Researcher: This site on a DUF4242 domain-containing protein sets hydrophobic strands among loops bearing both positive and negative charges. How can a nanobody suit both kinds of surface?

The target: MARIYQTRDMGMADIRAALVDHPGEADLCVRRVGSWGLADGDARWYICTNRQDAQVCVWFGSRGMAEVKICFVSDYTQAGWKTAHRLRGRFSR

The starting nanobody: QLQLVESGGGLVQAGGSMRLSCAASRNINVFSLGWHRQAPGKQRELVAKIGVSRTEYADSVKGRFTISRDNTKNTVYLQMNSLKVEDTAVYYCAAKNLILGDEYWGQGTQVTVSS

A model of the two together, with the target as the first chain:
Amino acid sequence: MARIYQTRDMGMADIRAALVDHPGEADLCVRRVGSWGLADGDARWYICTNRQDAQVCVWFGSRGMAEVKICFVSDYTQAGWKTAHRLRGRFSR
Amino acid sequence: QLQLVESGGGLVQAGGSMRLSCAASRNINVFSLGWHRQAPGKQRELVAKIGVSRTEYADSVKGRFTISRDNTKNTVYLQMNSLKVEDTAVYYCAAKNLILGDEYWGQGTQVTVSS
């Protein structure tokens, strides 16, 4: 289950990401989930408001500084990795 | 926890131009931003929206209005050209945190287009 905290400090981030507007531009399409039981794998994120509740801290910034491009989607059938990526498994740990 | 303040509204003649600004109280990098308007006796409608870079427009304003954002100034703009009387409305700035999903609204600025 991906418990994610957004950090504004790149130095505190486990993963650096960039937001993109369209699934076709993304490495990973993510669906936010509102409950713990709905999160499974890298592509369903429970967004934590407190850092101590999260397993992974993510910084969102420019594409040039990012290791992964993320698009948030509302359709769970669109959620998932678009290609093979070195970060597969890293959000759900 | 995001405050939005619109400016740039006022009176303009039909066929004229006007630029609205919306200043945010903090960094807007992870926000989708937009402009809505509400004319007297009508429902609020989306005018223009901008994500990270992709824009969307209401059909009634396409080709006349341009939305843009300057993340270094925490500001979003609406350039309105070829204004029509039917563009008269209160214009509201809105923002959505793309990560958390929270929505925020400004107080609005009046735009009046005279014939």

Modeller: The structures are predictions, and every change in binding is computed from them rather than measured. Numbering runs sequentially along each chain, not by an antibody scheme. Replacements are always in the binder, and are made on the best design so far, the template.

Researcher: What about R26Y, N29F and G101D? In CDR1, Arg26 sits near target Arg8 and Asn29 has no steady partner. In CDR3, Gly101 grazes target Arg32.

Modeller: Predicted binding is essentially unchanged, so the template stays. Tyr26 rests against target Arg8, Phe29 meets target Gly61 and Ser62, and Asp101 forms a salt bridge with target Arg32. These contacts don't explain the lack of gain.

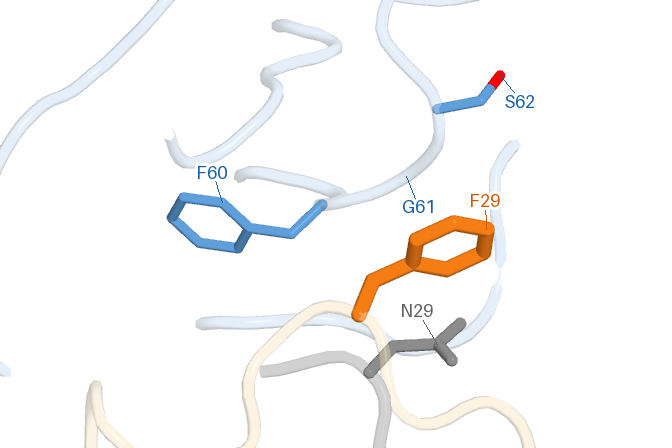
N29F near target Phe60, Gly61 and Ser62, with the old side chain gray, the new one orange and target residues blue. Each close-up shows one of several predicted models, with close polar atoms joined by dashes; some don't hold up in repeat predictions, and the text doesn't count them.

Researcher: And G51L, V52N and I99N? In CDR2, Gly51 brushes target Asp21, and Val52 contacts target Leu19 and Asp21. In CDR3, Ile99 nestles among target Gln6, Ile47, Phe60 and Phe72, with a backbone hydrogen bond to target Arg32.

Modeller: The calculation strongly disfavors this design and finds no reliable pose. An amide may suit that mostly hydrophobic patch poorly, but the three replacements aren't separated.

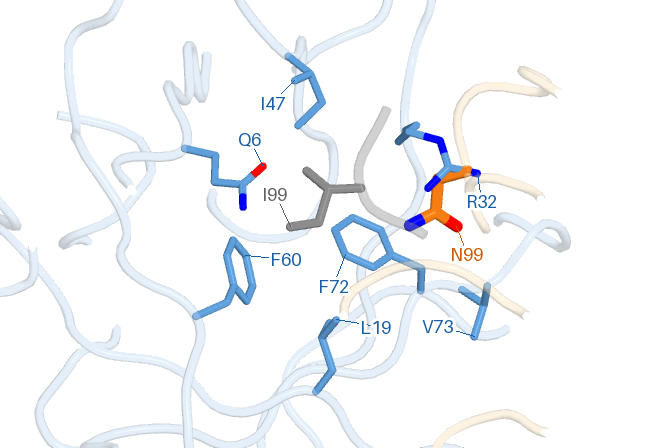
I99N laid onto the earlier pose, near target Gln6, Ile47, Phe60 and Phe72.

Researcher: Suppose N29F and G101D come with I99L, altering the residue on that patch.

Modeller: Predicted binding is improved, and this becomes the template. Leu99 keeps isoleucine's partners, while Phe29 covers target Phe60, Gly61 and Ser62. Asp101 pairs with target Arg32, which no longer has the positive charge of binder Lys96 close by. Both packing and charge could contribute.

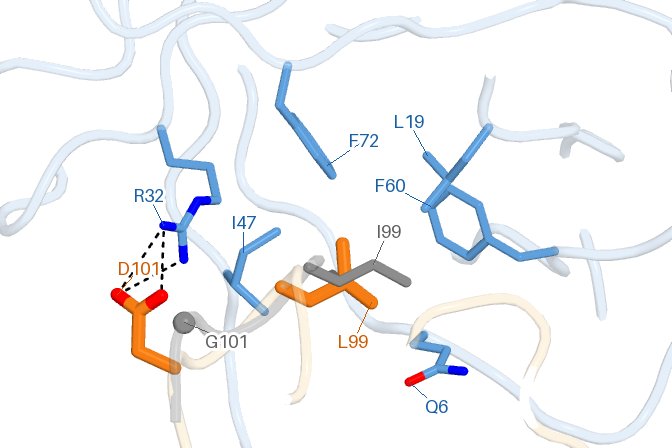
I99L and G101D with target Gln6, Arg32, Ile47, Phe60 and Phe72.

Researcher: What does F29H do to the ring lying on target Phe60, Gly61 and Ser62?

Modeller: It is predicted to destabilize the complex. Histidine reaches the same residues, but its smaller, more polar ring probably buries less nonpolar surface.

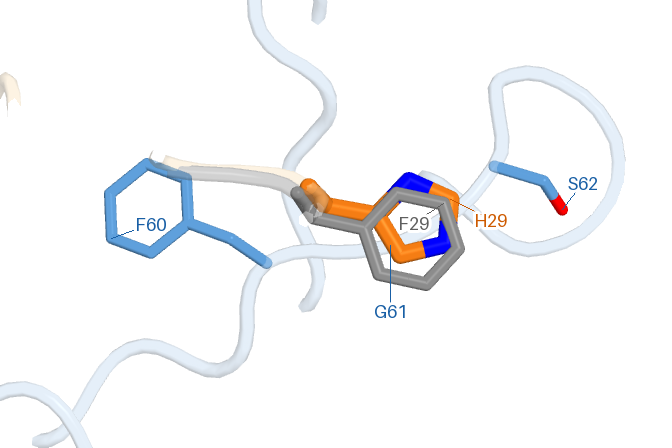
F29H against target Phe60, Gly61 and Ser62.

Researcher: And L99I alone, restoring isoleucine where leucine meets target Ile47, Phe60 and Phe72?

Modeller: Predicted binding is sharply reduced, which isolates leucine's importance. Ile99 keeps those partners and adds target Leu19, but binder Phe29 loses target Phe60. Branching next to the backbone may fit less well here, despite similar hydrophobicity.

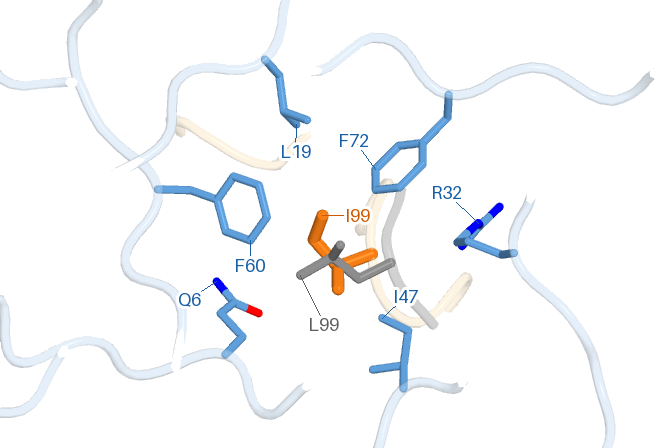
L99I among target Gln6, Leu19, Ile47, Phe60 and Phe72.

Researcher: How does L99D fare among the same neighbors?

Modeller: It is predicted to be severely damaging, and no pose can be trusted. Burying a carboxylate against hydrocarbon likely strips away its water with little compensation.

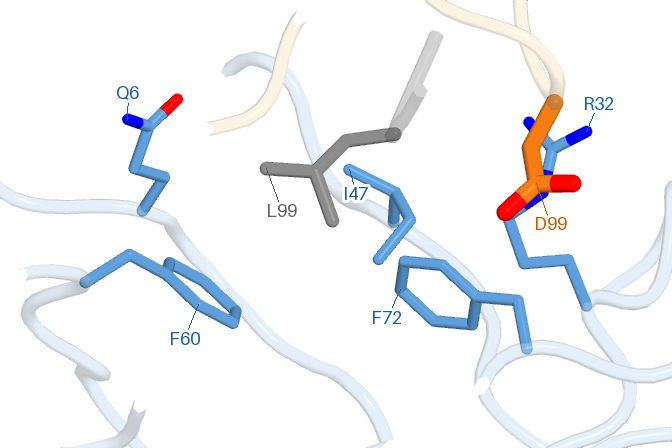
L99D laid onto the earlier pose, beside target Ile47, Phe60 and Phe72.

Researcher: Consider F29W, L98F and D101I. Phe29 lies around target Gly61, Leu98 touches target Leu19 and Phe72, and Asp101 pairs with target Arg32.

Modeller: The combination is disfavored by the calculation. Both larger aromatics keep their predecessors' partners, while Ile101 makes no lasting contact. The lost salt bridge is a plausible cause, though added bulk could also matter.

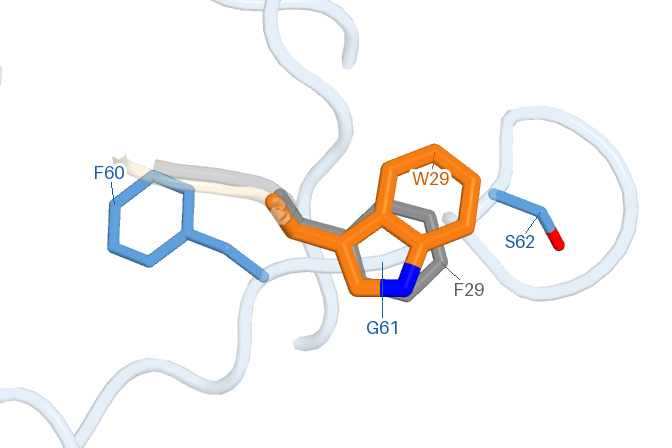
F29W beside target Phe60, Gly61 and Ser62.

Researcher: What if R26Y accompanies F29H? Arg26 now presses against target Arg8, and Phe29 still spans target Phe60 to Ser62.

Modeller: The pair is predicted to be tolerated, without displacing the template. Both positions keep their partners, though binder Leu98 loses target Leu19. Since histidine alone is unfavorable, tyrosine may be offsetting its cost.

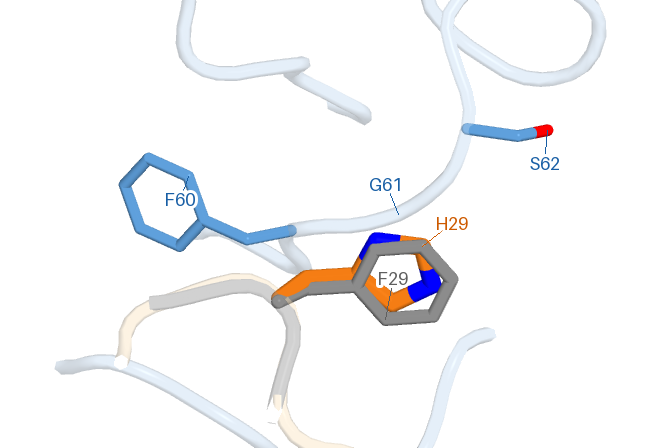
F29H in this paired design, with target Phe60, Gly61 and Ser62.

Researcher: And R26Y by itself, at that contact with target Arg8?

Modeller: It is predicted to stabilize the complex and joins the template. Tyr26 still lies against the target arginine, probably preserving useful packing without the repulsion between positive charges.

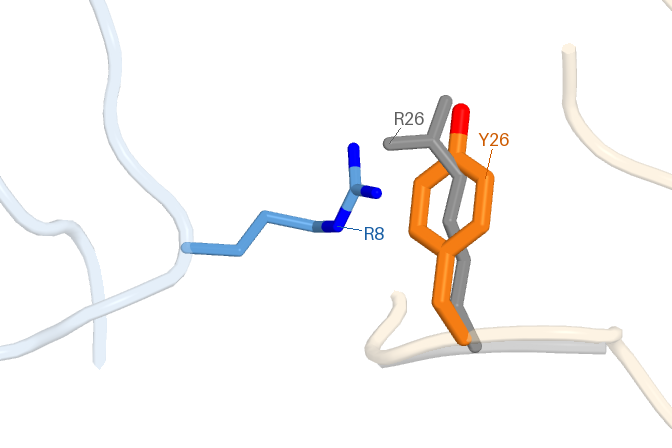
R26Y next to target Arg8.

Researcher: What of L98I with L99F? These leucines share target Phe72, with Leu98 also on target Leu19 and Leu99 on the hydrophobic patch.

Modeller: The calculation heavily disfavors them. Both backbone hydrogen bonds to target Arg32 survive and Phe99 stays on the patch, but Ile98 loses its packing. Binder Val30 leaves target Leu19, binder Leu100 leaves target Ile47, and binder Val52 loses its hydrogen bond to target Asp21. Such scattered losses suggest that one or both replacements disturb how the nanobody sits.

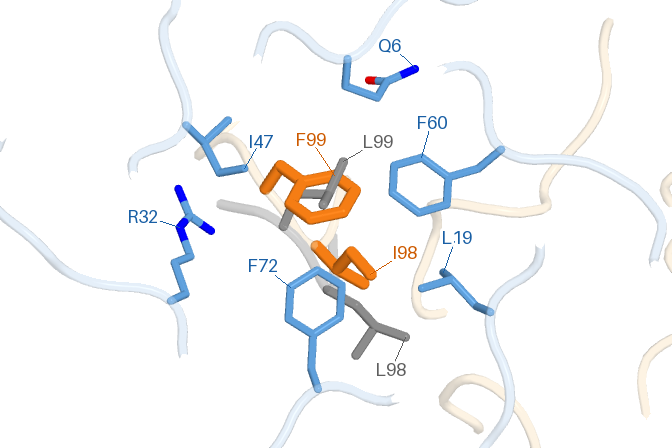
L98I and L99F near target Leu19, Arg32, Ile47, Phe60 and Phe72.

Researcher: L99S puts a hydroxyl where leucine meets target Gln6 and its hydrophobic neighbors. What follows?

Modeller: Predicted binding is greatly reduced. Ser99 hydrogen-bonds to target Gln6 and still touches target Phe72, but gives up target Ile47 and Phe60. Binder Phe29 also loses target Phe60. The new bond apparently cannot repay the missing packing.

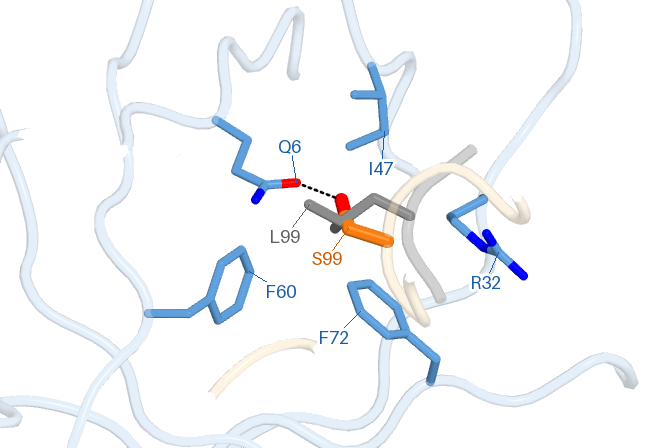
L99S with target Gln6, Ile47, Phe60 and Phe72.

Researcher: Binder Asn27 only skims target Arg8. What does N27D do?

Modeller: It leaves predicted binding about unchanged and isn't kept. Asp27 settles against the arginine without a salt bridge, so a nearby opposite charge seems insufficient.

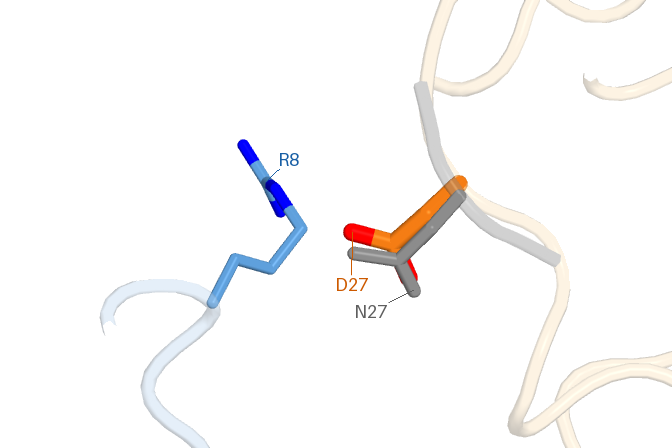
N27D beside target Arg8.

Researcher: How about V52Q and R54S? Val52 lies along target Leu19, Val20 and Asp21, Arg54 touches that aspartate, and both make backbone hydrogen bonds to it.

Modeller: Together they are predicted to be advantageous, and both enter the template. Gln52 retains valine's contacts, while Ser54 adds a hydrogen bond to target Asp21. A small hydroxyl donor may suit that carboxylate, but neither replacement is assessed alone.

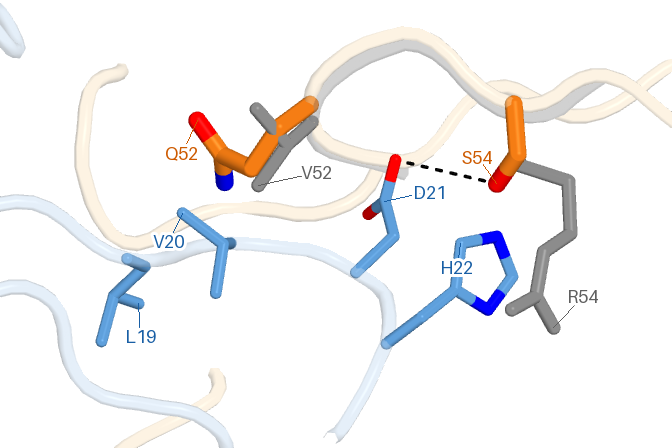
V52Q and R54S along target Leu19, Val20, Asp21 and His22.

Researcher: And G51Q, where glycine hardly reaches target Asp21?

Modeller: It is predicted to be tolerated, and the template stands. Gln51 remains marginal to the interface, which may be why. Binder Ser54 gains a hydrogen bond to target His22 without evident benefit.

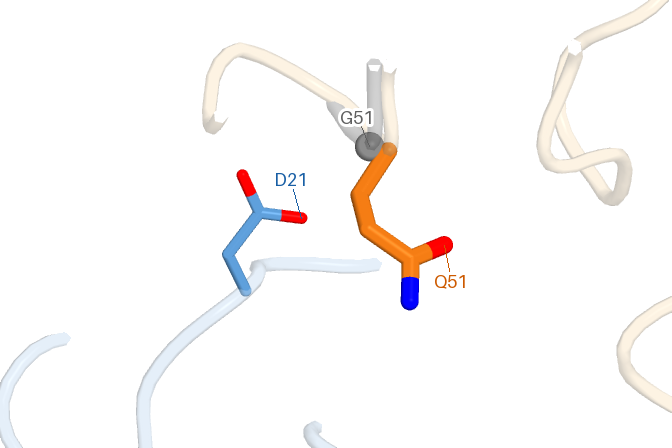
G51Q near target Asp21.

Researcher: Take S53Y with L99A. Ser53 has a backbone hydrogen bond to target Asp21, and Leu99 occupies the hydrophobic patch.

Modeller: This design is predicted to destabilize the complex badly, and its pose is uncertain. Shortening residue 99 probably sacrifices packing, as with serine, although tyrosine may contribute.

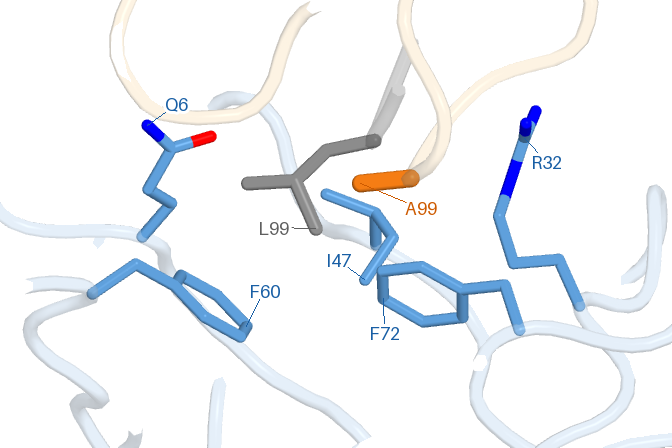
L99A with target Gln6, Ile47, Phe60 and Phe72.

Researcher: What happens with F29T, at the contact with target Phe60, Gly61 and Ser62?

Modeller: Predicted binding is reduced. Thr29 no longer reaches target Ser62. Taken with the histidine result, this suggests that a broad, nonpolar ring suits this stretch.

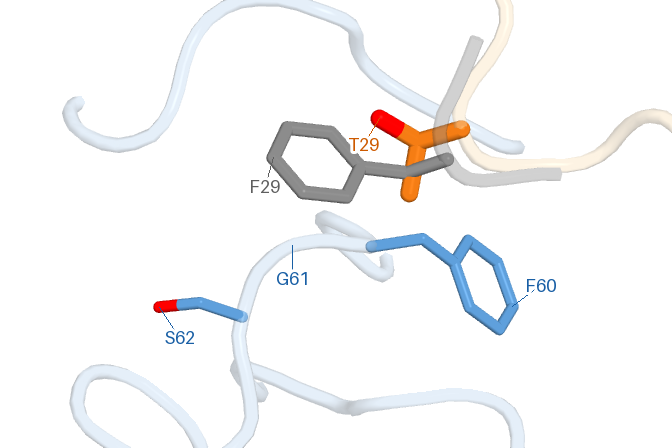
F29T beside target Phe60, Gly61 and Ser62.

Researcher: And Y26D with V30A? Tyr26 leans on target Arg8, while Val30 touches target Gln6, Leu19 and Phe60.

Modeller: The calculation disfavors the pair. Asp26 gains a salt bridge to target Arg8, but Ala30 retains only target Phe60. Losing valine's packing, tyrosine's ring or both may outweigh the charge pairing.

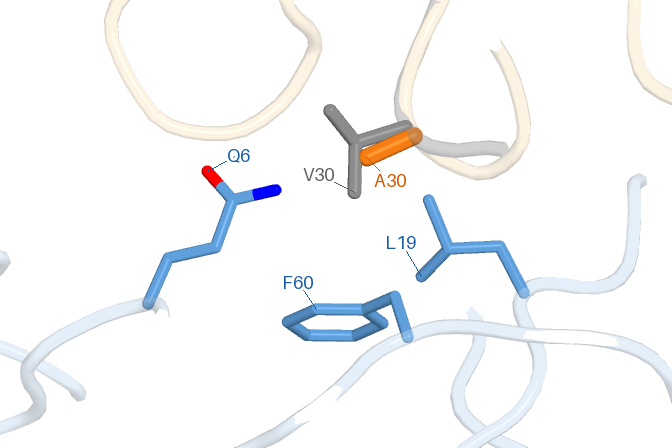
V30A near target Gln6, Leu19 and Phe60.

Researcher: Which design comes out best overall?

Modeller: The one carrying R26Y, N29F, V52Q, R54S, I99L and G101D. Its predicted binding is greatly improved over the start, and its interface is modelled with confidence.

Its sequence: QLQLVESGGGLVQAGGSMRLSCAASYNIFVFSLGWHRQAPGKQRELVAKIGQSSTEYADSVKGRFTISRDNTKNTVYLQMNSLKVEDTAVYYCAAKNLLLDDEYWGQGTQVTVSS

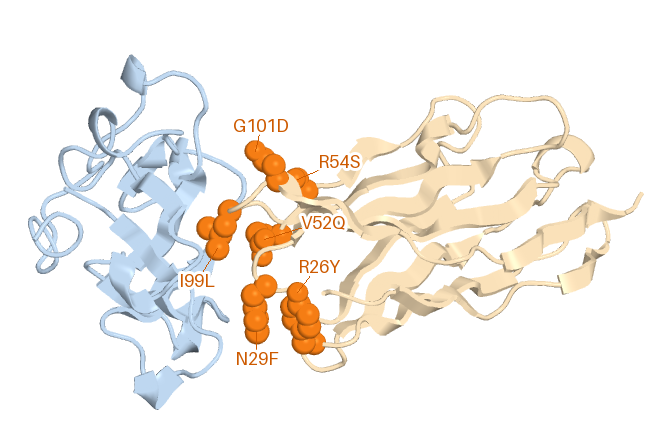
The final complex, with the target pale blue, the binder pale orange and side chains that differ from the start as orange spheres.

Researcher: So what does this target want from a binder?

Modeller: Most clearly, the predictions favor leucine at binder position 99, against target Gln6, Ile47, Phe60 and Phe72. In the preferred CDR3, Leu98 and Leu100 extend that packing, while Asp101 and backbone hydrogen bonds engage target Arg32.

In CDR1 they favor Tyr26 against target Arg8 and Phe29 across target Phe60 to Ser62, with Val30 retained alongside. In CDR2 they favor Gln52 and Ser54 as a pair, with positions 52 to 54 all hydrogen-bonding to target Asp21.

They argue against polar, charged or beta-branched residues at binder position 99, smaller and more polar ones at 29, and arginine at 26. An added hydrogen bond or salt bridge is no guarantee of a predicted gain, especially when packing is lost along with it.